Mutating a minibinder against a bacterial immunity protein

The target is Immunity protein 8 of a polymorphic toxin system from Commensalibacter communis.

Target sequence: MFITGHNFTIEIYKNLLLSEQDDIEFYLHYKGKVYFGWAFTIKAIYSIMEKDKHTGESANGNFFWATDMIIVREMNEKILLETINHIINKEPELIDHMFSIIK

Starting binder sequence: PTFDELERQLRAALARDPDAADALARFARRVRDGEIPDESLKDELDDFRRRVRRRYGADREANAVLREFIRAVAEREGRPDLAALANFPD

The predicted pose of the binder on its target:
């Protein structure tokens, strides 16, 4: 699945979203590079921390971390597009700090 | 490589994150013991895959072994539909 901005494209592999989830991995195509990112909602993070509490992982769910992370208010195409568009237009230098180049 | 060999390789690739290695050990044991219902297996494998991916992100070596492990689970379980979970880029 592709979400197209003015000077970037967000790619999401829908077959990797096999259950209802409030977090997604995505691939940002920008200036001839491909970046890996992971978008979360607070609800998704809370659910992960609650699961870790039951398994004992992450100090019994006392913390959460992920690579290449952004947190969005809601998980939908509009908000993801608006988020990336804002960063690229207002603070483009952050892209290299927020997300890993994979290509 | 066999399922057991790929679990060992993946555990080594995850050694920097003991929580991920423990999650692997728990998941692999449940696969061996047949404890995961057929209707839940895809979701549980995806949950494990996402747990590793959230911590290892663009780590090419970890991702390569993770893909092979997912394919080995698919083969072991006679579930070719699970192999789609390995179709993520580096």
């Amino acid at each position: 699945m592709f979400i197209t901005g003015h000077n970037f494209t967000i790619e999401i592999y829908k077959n990797l979203l096999l259950s209802e989830q409030d977090d997604i991995e995505f691939y940002l195509h920008y200036k001839g590079k491909v970046y890996f990112g992971w978008a979360f909602t607070i609800k998704a993070i809370y659910s992960i921390m609650e699961k870790d509490k039951h398994t004992g992982e992450s100090a019994n769910g006392n913390f959460f971390w992920a690579t290449d992370m952004i947190i969005v208010r809601e998980m939908n195409e509009k908000i993801l597009l608006e988020t990336i568009n804002h960063i690229i237009n207002k603070e483009p230098e952050l892209i290299d700090h927020m997300f890993s180049i994979i290509k | 490589p066999t399922f057991d060999e790929l679990e060992r390789q993946l555990r080594a690739a995850l050694a920097r994150d003991p929580d991920a290695a423990d999650a692997l050990a728990r998941f692999a044991r449940r696969v061996r013991d047949g404890e995961i219902p057929d209707e839940s297996l895809k979701d549980e494998l995806d949950d494990f895959r996402r747990r590793v991916r959230r911590r290892y992100g663009a780590d090419r070596e970890a991702n390569a072994v993770l893909r092979e492990f997912i394919r080995a689970v698919a083969e072991r379980e006679g579930r070719p539909d699970l192999a789609a979970l390995a179709n993520f880029p580096d």

All structures and effects described here are computed predictions, and none has been measured in the laboratory.

The first mutation is D17N, in a binder loop where the aspartate only grazes target W65. The variant is predicted to bind the target more avidly than the starting design. N17 makes no lasting target contact, but elsewhere binder D46 now packs against target L18, R54 against target A66, and the N87 backbone hydrogen-bonds to target N15. Removing a negative charge may help near an acidic target, though no direct contact explains the gain. This variant becomes the working design.

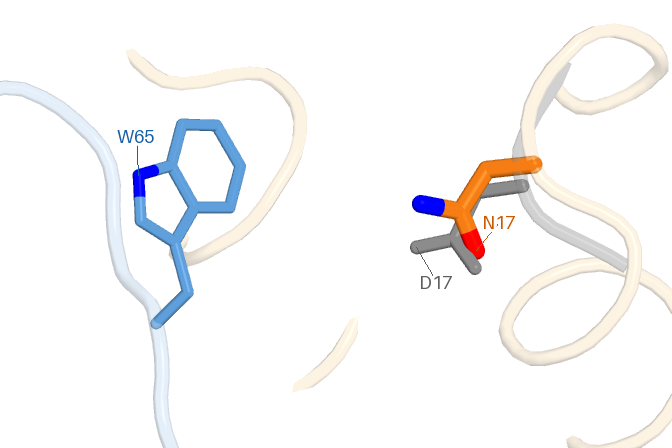
D17N beside target W65, with the old side chain in gray, the new one in orange and the target in blue. In every panel, a dashed line is a polar contact in that particular model; the text goes by what most predictions agree on, which may be fewer bonds.

R54K alters a helix 3 arginine that lies against target W38, F40, I48, F64 and A66 and shares a backbone hydrogen bond with T67. When introduced into the binder, it is predicted to impair binding. Lysine keeps the backbone bond and the packing on F64 and A66, but loses W38, F40 and I48. The broad, flat end of arginine probably covers this hydrophobic patch better than a slender lysine. R54 stays.

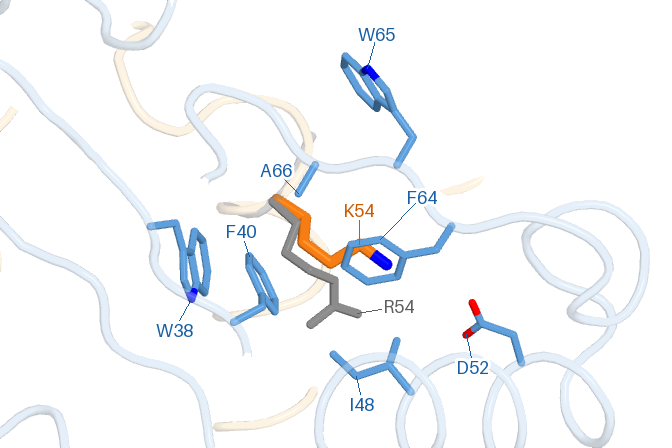
R54K among target W38, F40, I48, D52, F64, W65 and A66.

Binder R49, on the same helix, packs against target L16 and forms a salt bridge with E25. When R49K is applied, modelled contact with the target weakens greatly. The lysine makes neither interaction and instead sits near target K14, another positive charge, while binder K42 and D46 lose hold of target L18. Charge alone seems insufficient without arginine's reach and geometry, and the mutation is discarded.

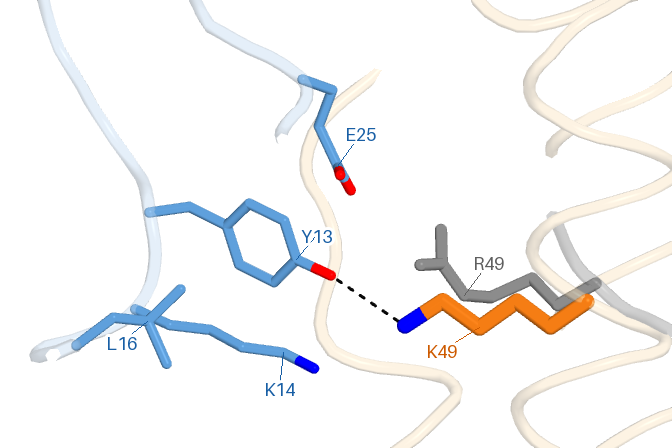
R49K with target Y13, K14, L16 and E25.

Neighboring binder R50 forms a salt bridge with target D23, hydrogen-bonds to Q21 and the D23 backbone, and packs against Q21 and W38. The R50Y variant is expected to bind far less avidly than the working design. Tyrosine still touches W38 and hydrogen-bonds to D23, but the salt bridge and the Q21 contacts vanish, as does the bridge from binder R26 to target E57. A neutral ring appears to be a poor substitute beside this aspartate, so R50 is retained.

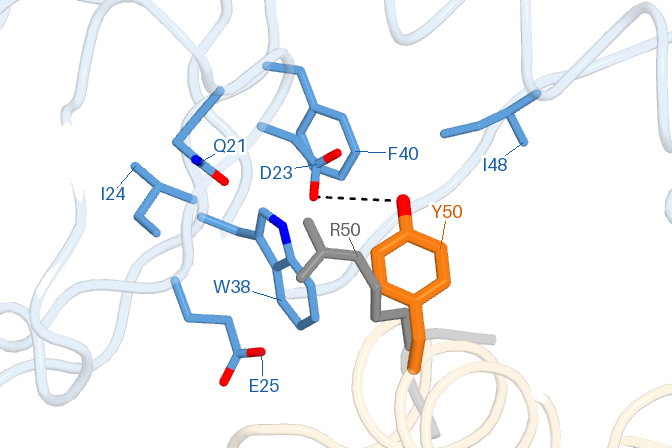
R50Y with target Q21, D23, I24, E25, W38, F40 and I48.

P89M replaces a proline in the binder's terminal loop that rests on target Y13 and Y27. The mutation is expected to impair binding. Methionine packs against Y27 and I102 and makes a backbone hydrogen bond to Y27, but leaves Y13. The compact proline ring may suit the two tyrosines better, and may also steady the loop. The working design keeps P89.

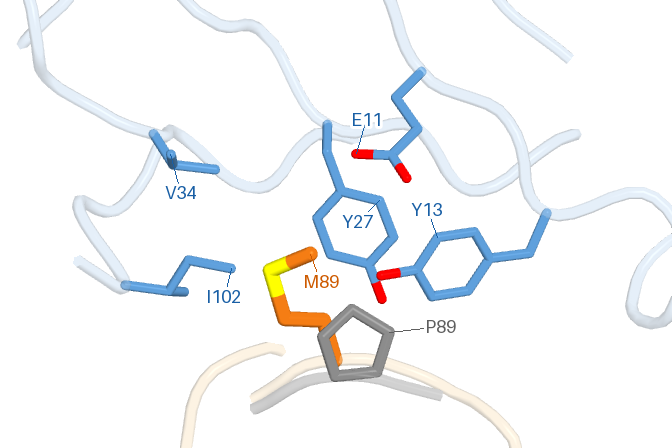
P89M with target E11, Y13, Y27, V34 and I102.

In helix 2, binder D19 lies against target E57 and hydrogen-bonds to the backbone of S58. With D19M, contact with the target is predicted to become much weaker. Methionine packs on S58 and F63, but the hydrogen bond is gone, and the binder's contacts with target L18 and Q21 also diminish. The added hydrophobic contact apparently cannot replace a polar anchor on this target loop, and D19 remains.

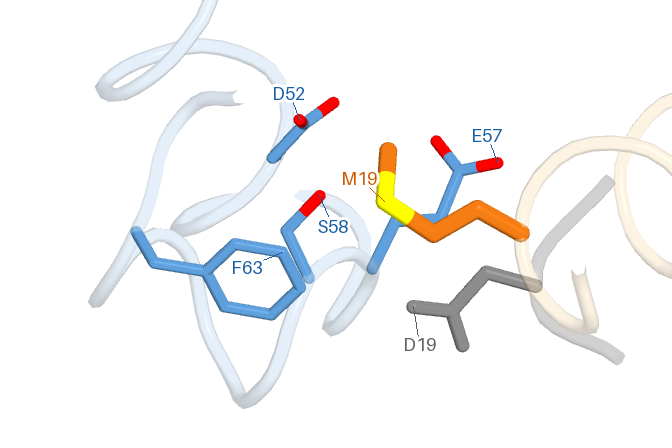
D19M with target D52, E57, S58 and F63.

Binder N87, in the terminal loop, hydrogen-bonds through its backbone to target N15. The N87S variant is predicted to bind about as well as the working design. Serine also hydrogen-bonds to N15, although binder L85 no longer packs on target L18. Either small polar residue seems adequate here, and with no clear advantage the mutation is not adopted.

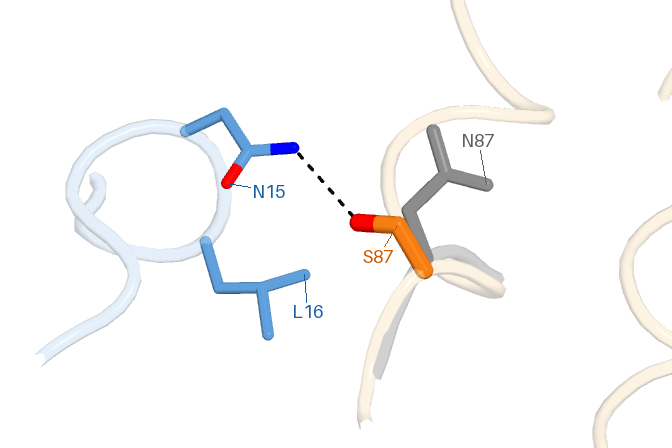
N87S beside target N15 and L16.

R49M returns to the binder arginine that touches target L16 and pairs with E25. In this binder, the mutation is predicted to impair binding severely. Methionine finds no stable partner, not even the hydrophobic L16, and binder R50 now lies near the like-charged target K14. As with lysine, a long flexible chain does not reproduce the arginine contacts, suggesting that its charged guanidinium tip holds the side chain in place. R49 is kept.

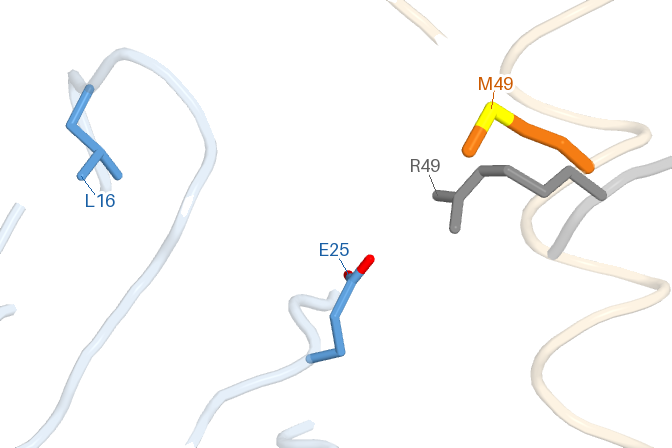
R49M beside target L16 and E25.

Binder A84, in helix 5, makes a backbone hydrogen bond to target N15. When A84E is applied, the modelled interaction with the target strengthens. Glutamate keeps that bond and adds no contact of its own, while binder L85 loses its packing on target L18. The contacts therefore do not explain the improvement. The mutation is carried forward, making the working design D17N/A84E.

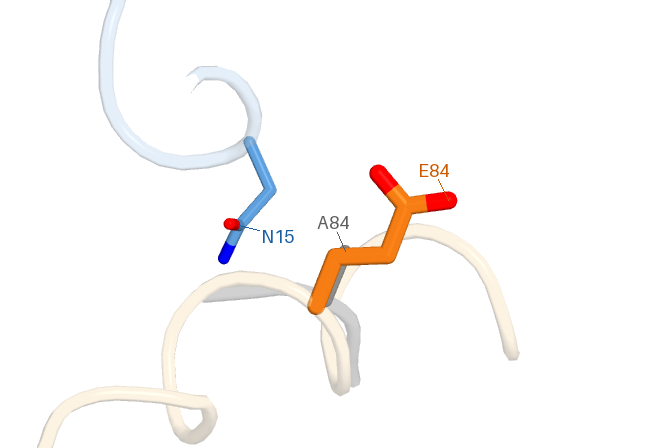
A84E beside target N15.

F88H changes a binder loop residue that only brushes target L16 and Y27. This variant is expected to bind much less avidly than the working design. Histidine is just as loosely engaged, near target Y13 and Y27, but binder R49 loses its packing on target L16 and approaches K14, and D46 leaves target L18. The phenylalanine may support the surrounding interface in a way that a smaller, more polar ring cannot. F88 stays.

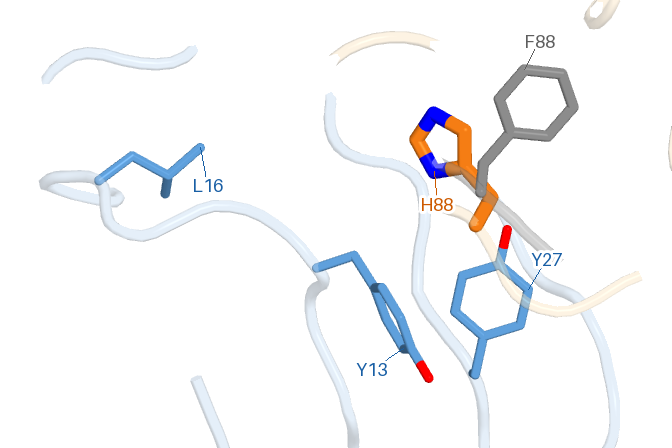
F88H with target Y13, L16 and Y27.

R54I places a branched hydrophobic residue where the binder arginine spans target W38, F40, I48, F64 and A66 and bonds to the T67 backbone. The mutation is predicted to reduce binding. Isoleucine retains W38, F40, F64 and the backbone bonding, but misses I48 and A66, and binder R55 loses its hydrogen bond to target S58. Lysine and isoleucine each cover only part of the patch, and neither reaches I48, which may be why arginine is favored. The working design is unchanged.

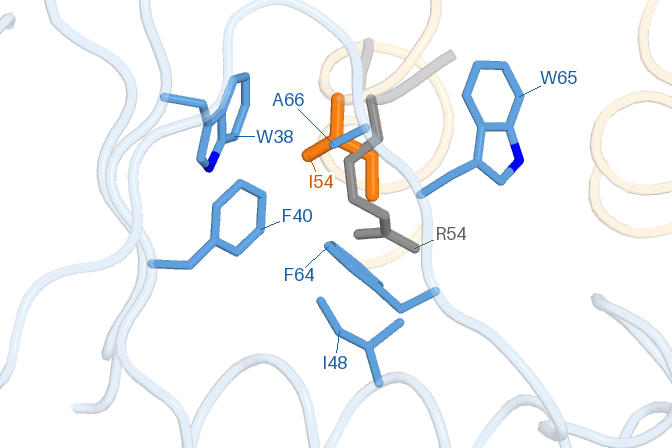
R54I among target W38, F40, I48, F64, W65 and A66.

Binder I70, in helix 4, has no persistent contact with the target. When I70F is applied, the computed interaction weakens sharply. Phenylalanine does not touch the target either, yet the binder shifts its position, and D19 and R26 lose their contacts with the target loop bearing E57 and S58. The larger ring plausibly disturbs the packing of the binder's own helices, which position the interface residues. The mutation is dropped.

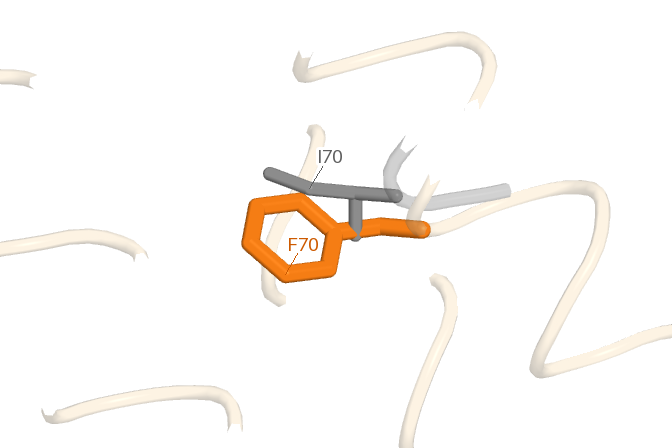
I70F, with no target residue close enough to be drawn.

Binder G57 occupies the loop after helix 3, in faint contact with target F36, T67 and D68. The G57D variant is predicted to bind far less avidly than the working design. No reliable bound arrangement emerges, so its contacts cannot be assigned. An aspartate might crowd the target, repel D68 or strain a turn that needs glycine's flexibility. G57 is retained.

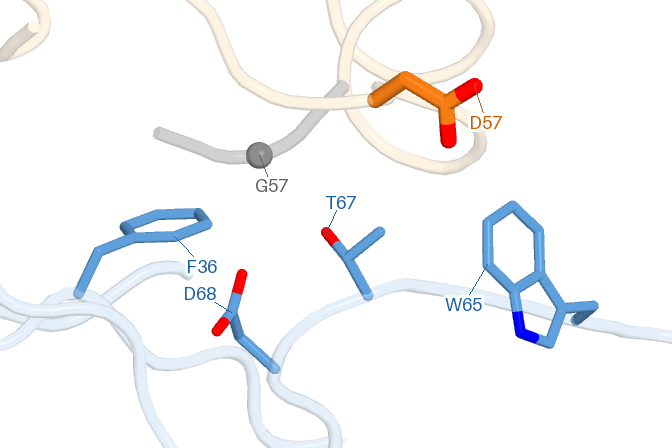
G57D, overlaid on the working design's bound position, with target F36, W65, T67 and D68.

R49H puts an imidazole ring in place of the binder arginine that contacts target L16 and E25. The mutation is expected to impair binding greatly. Histidine, shorter and mostly neutral, holds neither partner, and binder R50 loses its packing on target W38 and lies near K14. Together with the lysine and methionine variants, this suggests that both the length and the charged tip of arginine matter. R49 again stays.

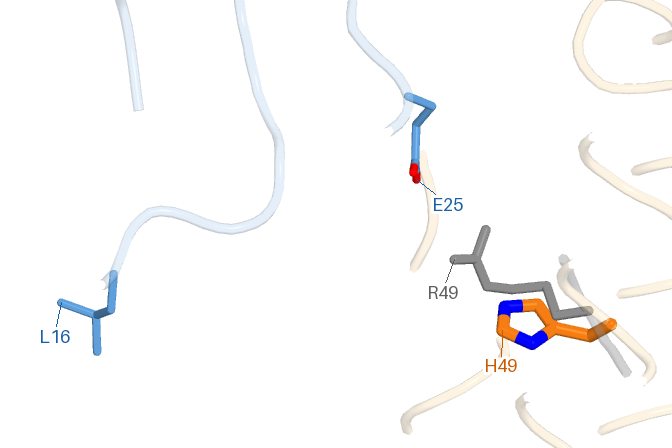
R49H beside target L16 and E25.

Binder R53, in helix 3, forms a salt bridge with target E25, hydrogen-bonds to Y27 and packs against F36 and W38. When R53H is applied, contact with the target is expected to persist at about the same strength. Histidine hydrogen-bonds to E25 and touches W38, while binder A58 takes up packing on target F36. The salt bridge at this position thus seems dispensable, but the mutation offers no gain and is set aside.

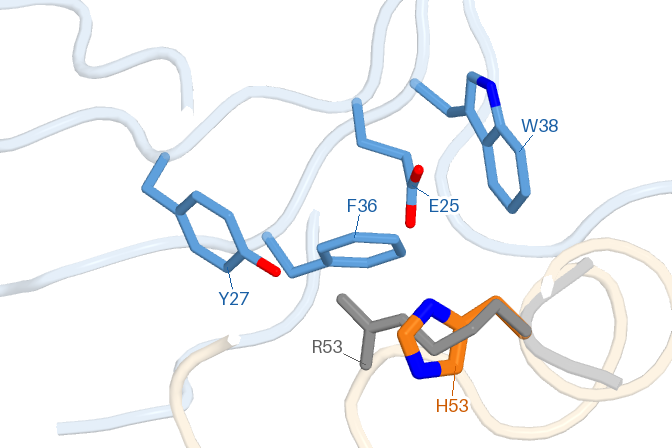
R53H with target E25, Y27, F36 and W38.

R53K substitutes lysine for the same binder arginine, with its polar links to target E25 and Y27 and its packing on F36 and W38. The variant is predicted to bind more avidly than the working design. Lysine keeps the aromatic packing and gives up both polar links. As the histidine variant suggested, those links appear unnecessary, perhaps because binder R49 already pairs with E25, though the contacts do not show why lysine does better. The working design becomes D17N/R53K/A84E.

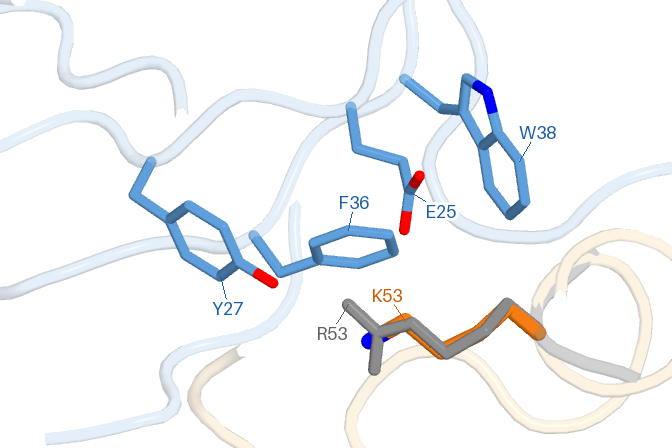
R53K with target E25, Y27, F36 and W38.

Binder K42, early in helix 3, makes only glancing contact with target L18 in the working design. When introduced, K42A has essentially no predicted effect on binding. Alanine also just grazes L18, and binder L85 resumes packing on that leucine. The long lysine side chain probably contributes little at this edge of the interface. The mutation is not carried forward.

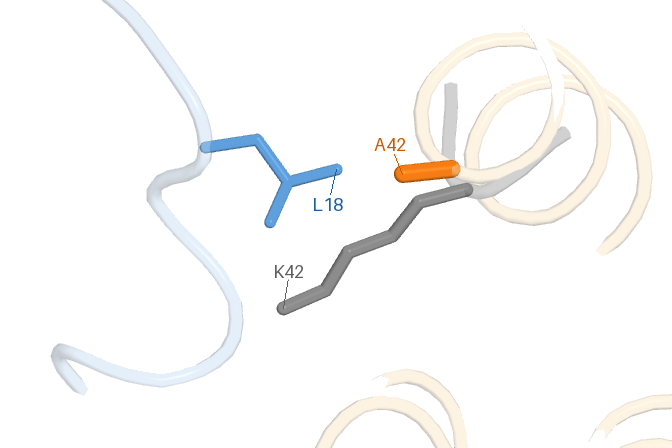
K42A beside target L18.

Binder R55, at the end of helix 3, hydrogen-bonds to target S58 and packs against W65. With R55N, contact with the target is expected to weaken. Asparagine still touches W65 but loses the bond to S58, and an added backbone hydrogen bond from binder R54 to target T67 does not compensate. The shorter side chain probably cannot reach both partners, so R55 is kept.

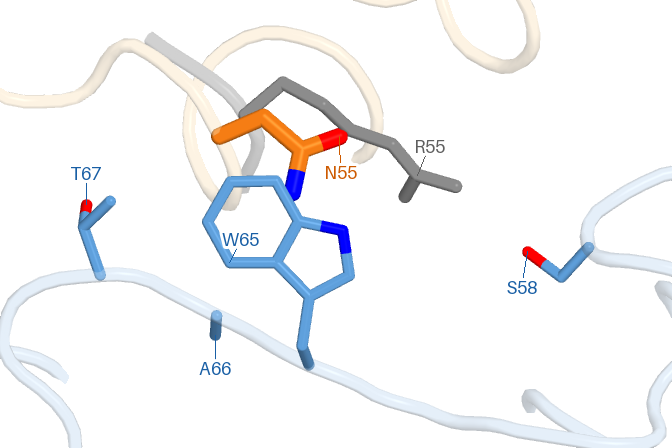
R55N with target S58, W65, A66 and T67.

The best design overall is D17N/R53K/A84E. It is predicted to bind much better than the starting design, and its interface is modelled with confidence.

Final binder sequence: PTFDELERQLRAALARNPDAADALARFARRVRDGEIPDESLKDELDDFRRRVKRRYGADREANAVLREFIRAVAEREGRPDLAELANFPD

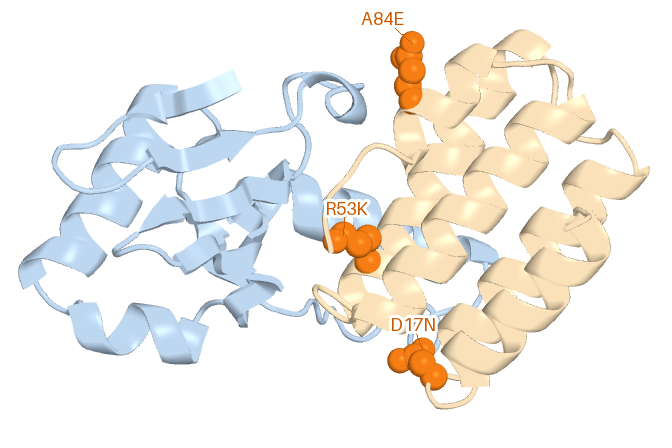
The final complex, with the target in pale blue, the binder in pale orange and the side chains that differ from the start as orange spheres.

Against this target, the predictions favor a binder whose helix 3 presents long, positively charged side chains to a surface of aromatic and acidic residues. Arginine is preferred at binder position 49, for target L16 and E25; at 50, for D23 and W38; at 54, for the patch of W38, F40, I48, F64 and A66; and at 55, for S58 and W65. At position 53, lysine lying against target F36 and W38 does best, with no salt bridge required. Further salt bridges, not probed by mutation, join binder D47 to target K51, R51 to target D52 and E57, and R26 to target E57.

Around this center, the predictions favor aspartate at binder position 19 to bond with the target S58 backbone, and proline at 89 against target Y13, Y27 and I102. Asparagine at 17 and glutamate at 84 help for reasons the contacts leave open, while position 42 tolerates alanine and 87 tolerates serine. The predictions disfavor replacing arginine at 49, 50, 54 or 55, even with lysine where it was tried, and bringing positive charge close to target K14. They also favor preserving binder G57, I70 and F88, which scarcely touch the target, if at all, but seem to maintain the shape that lets the other residues fit.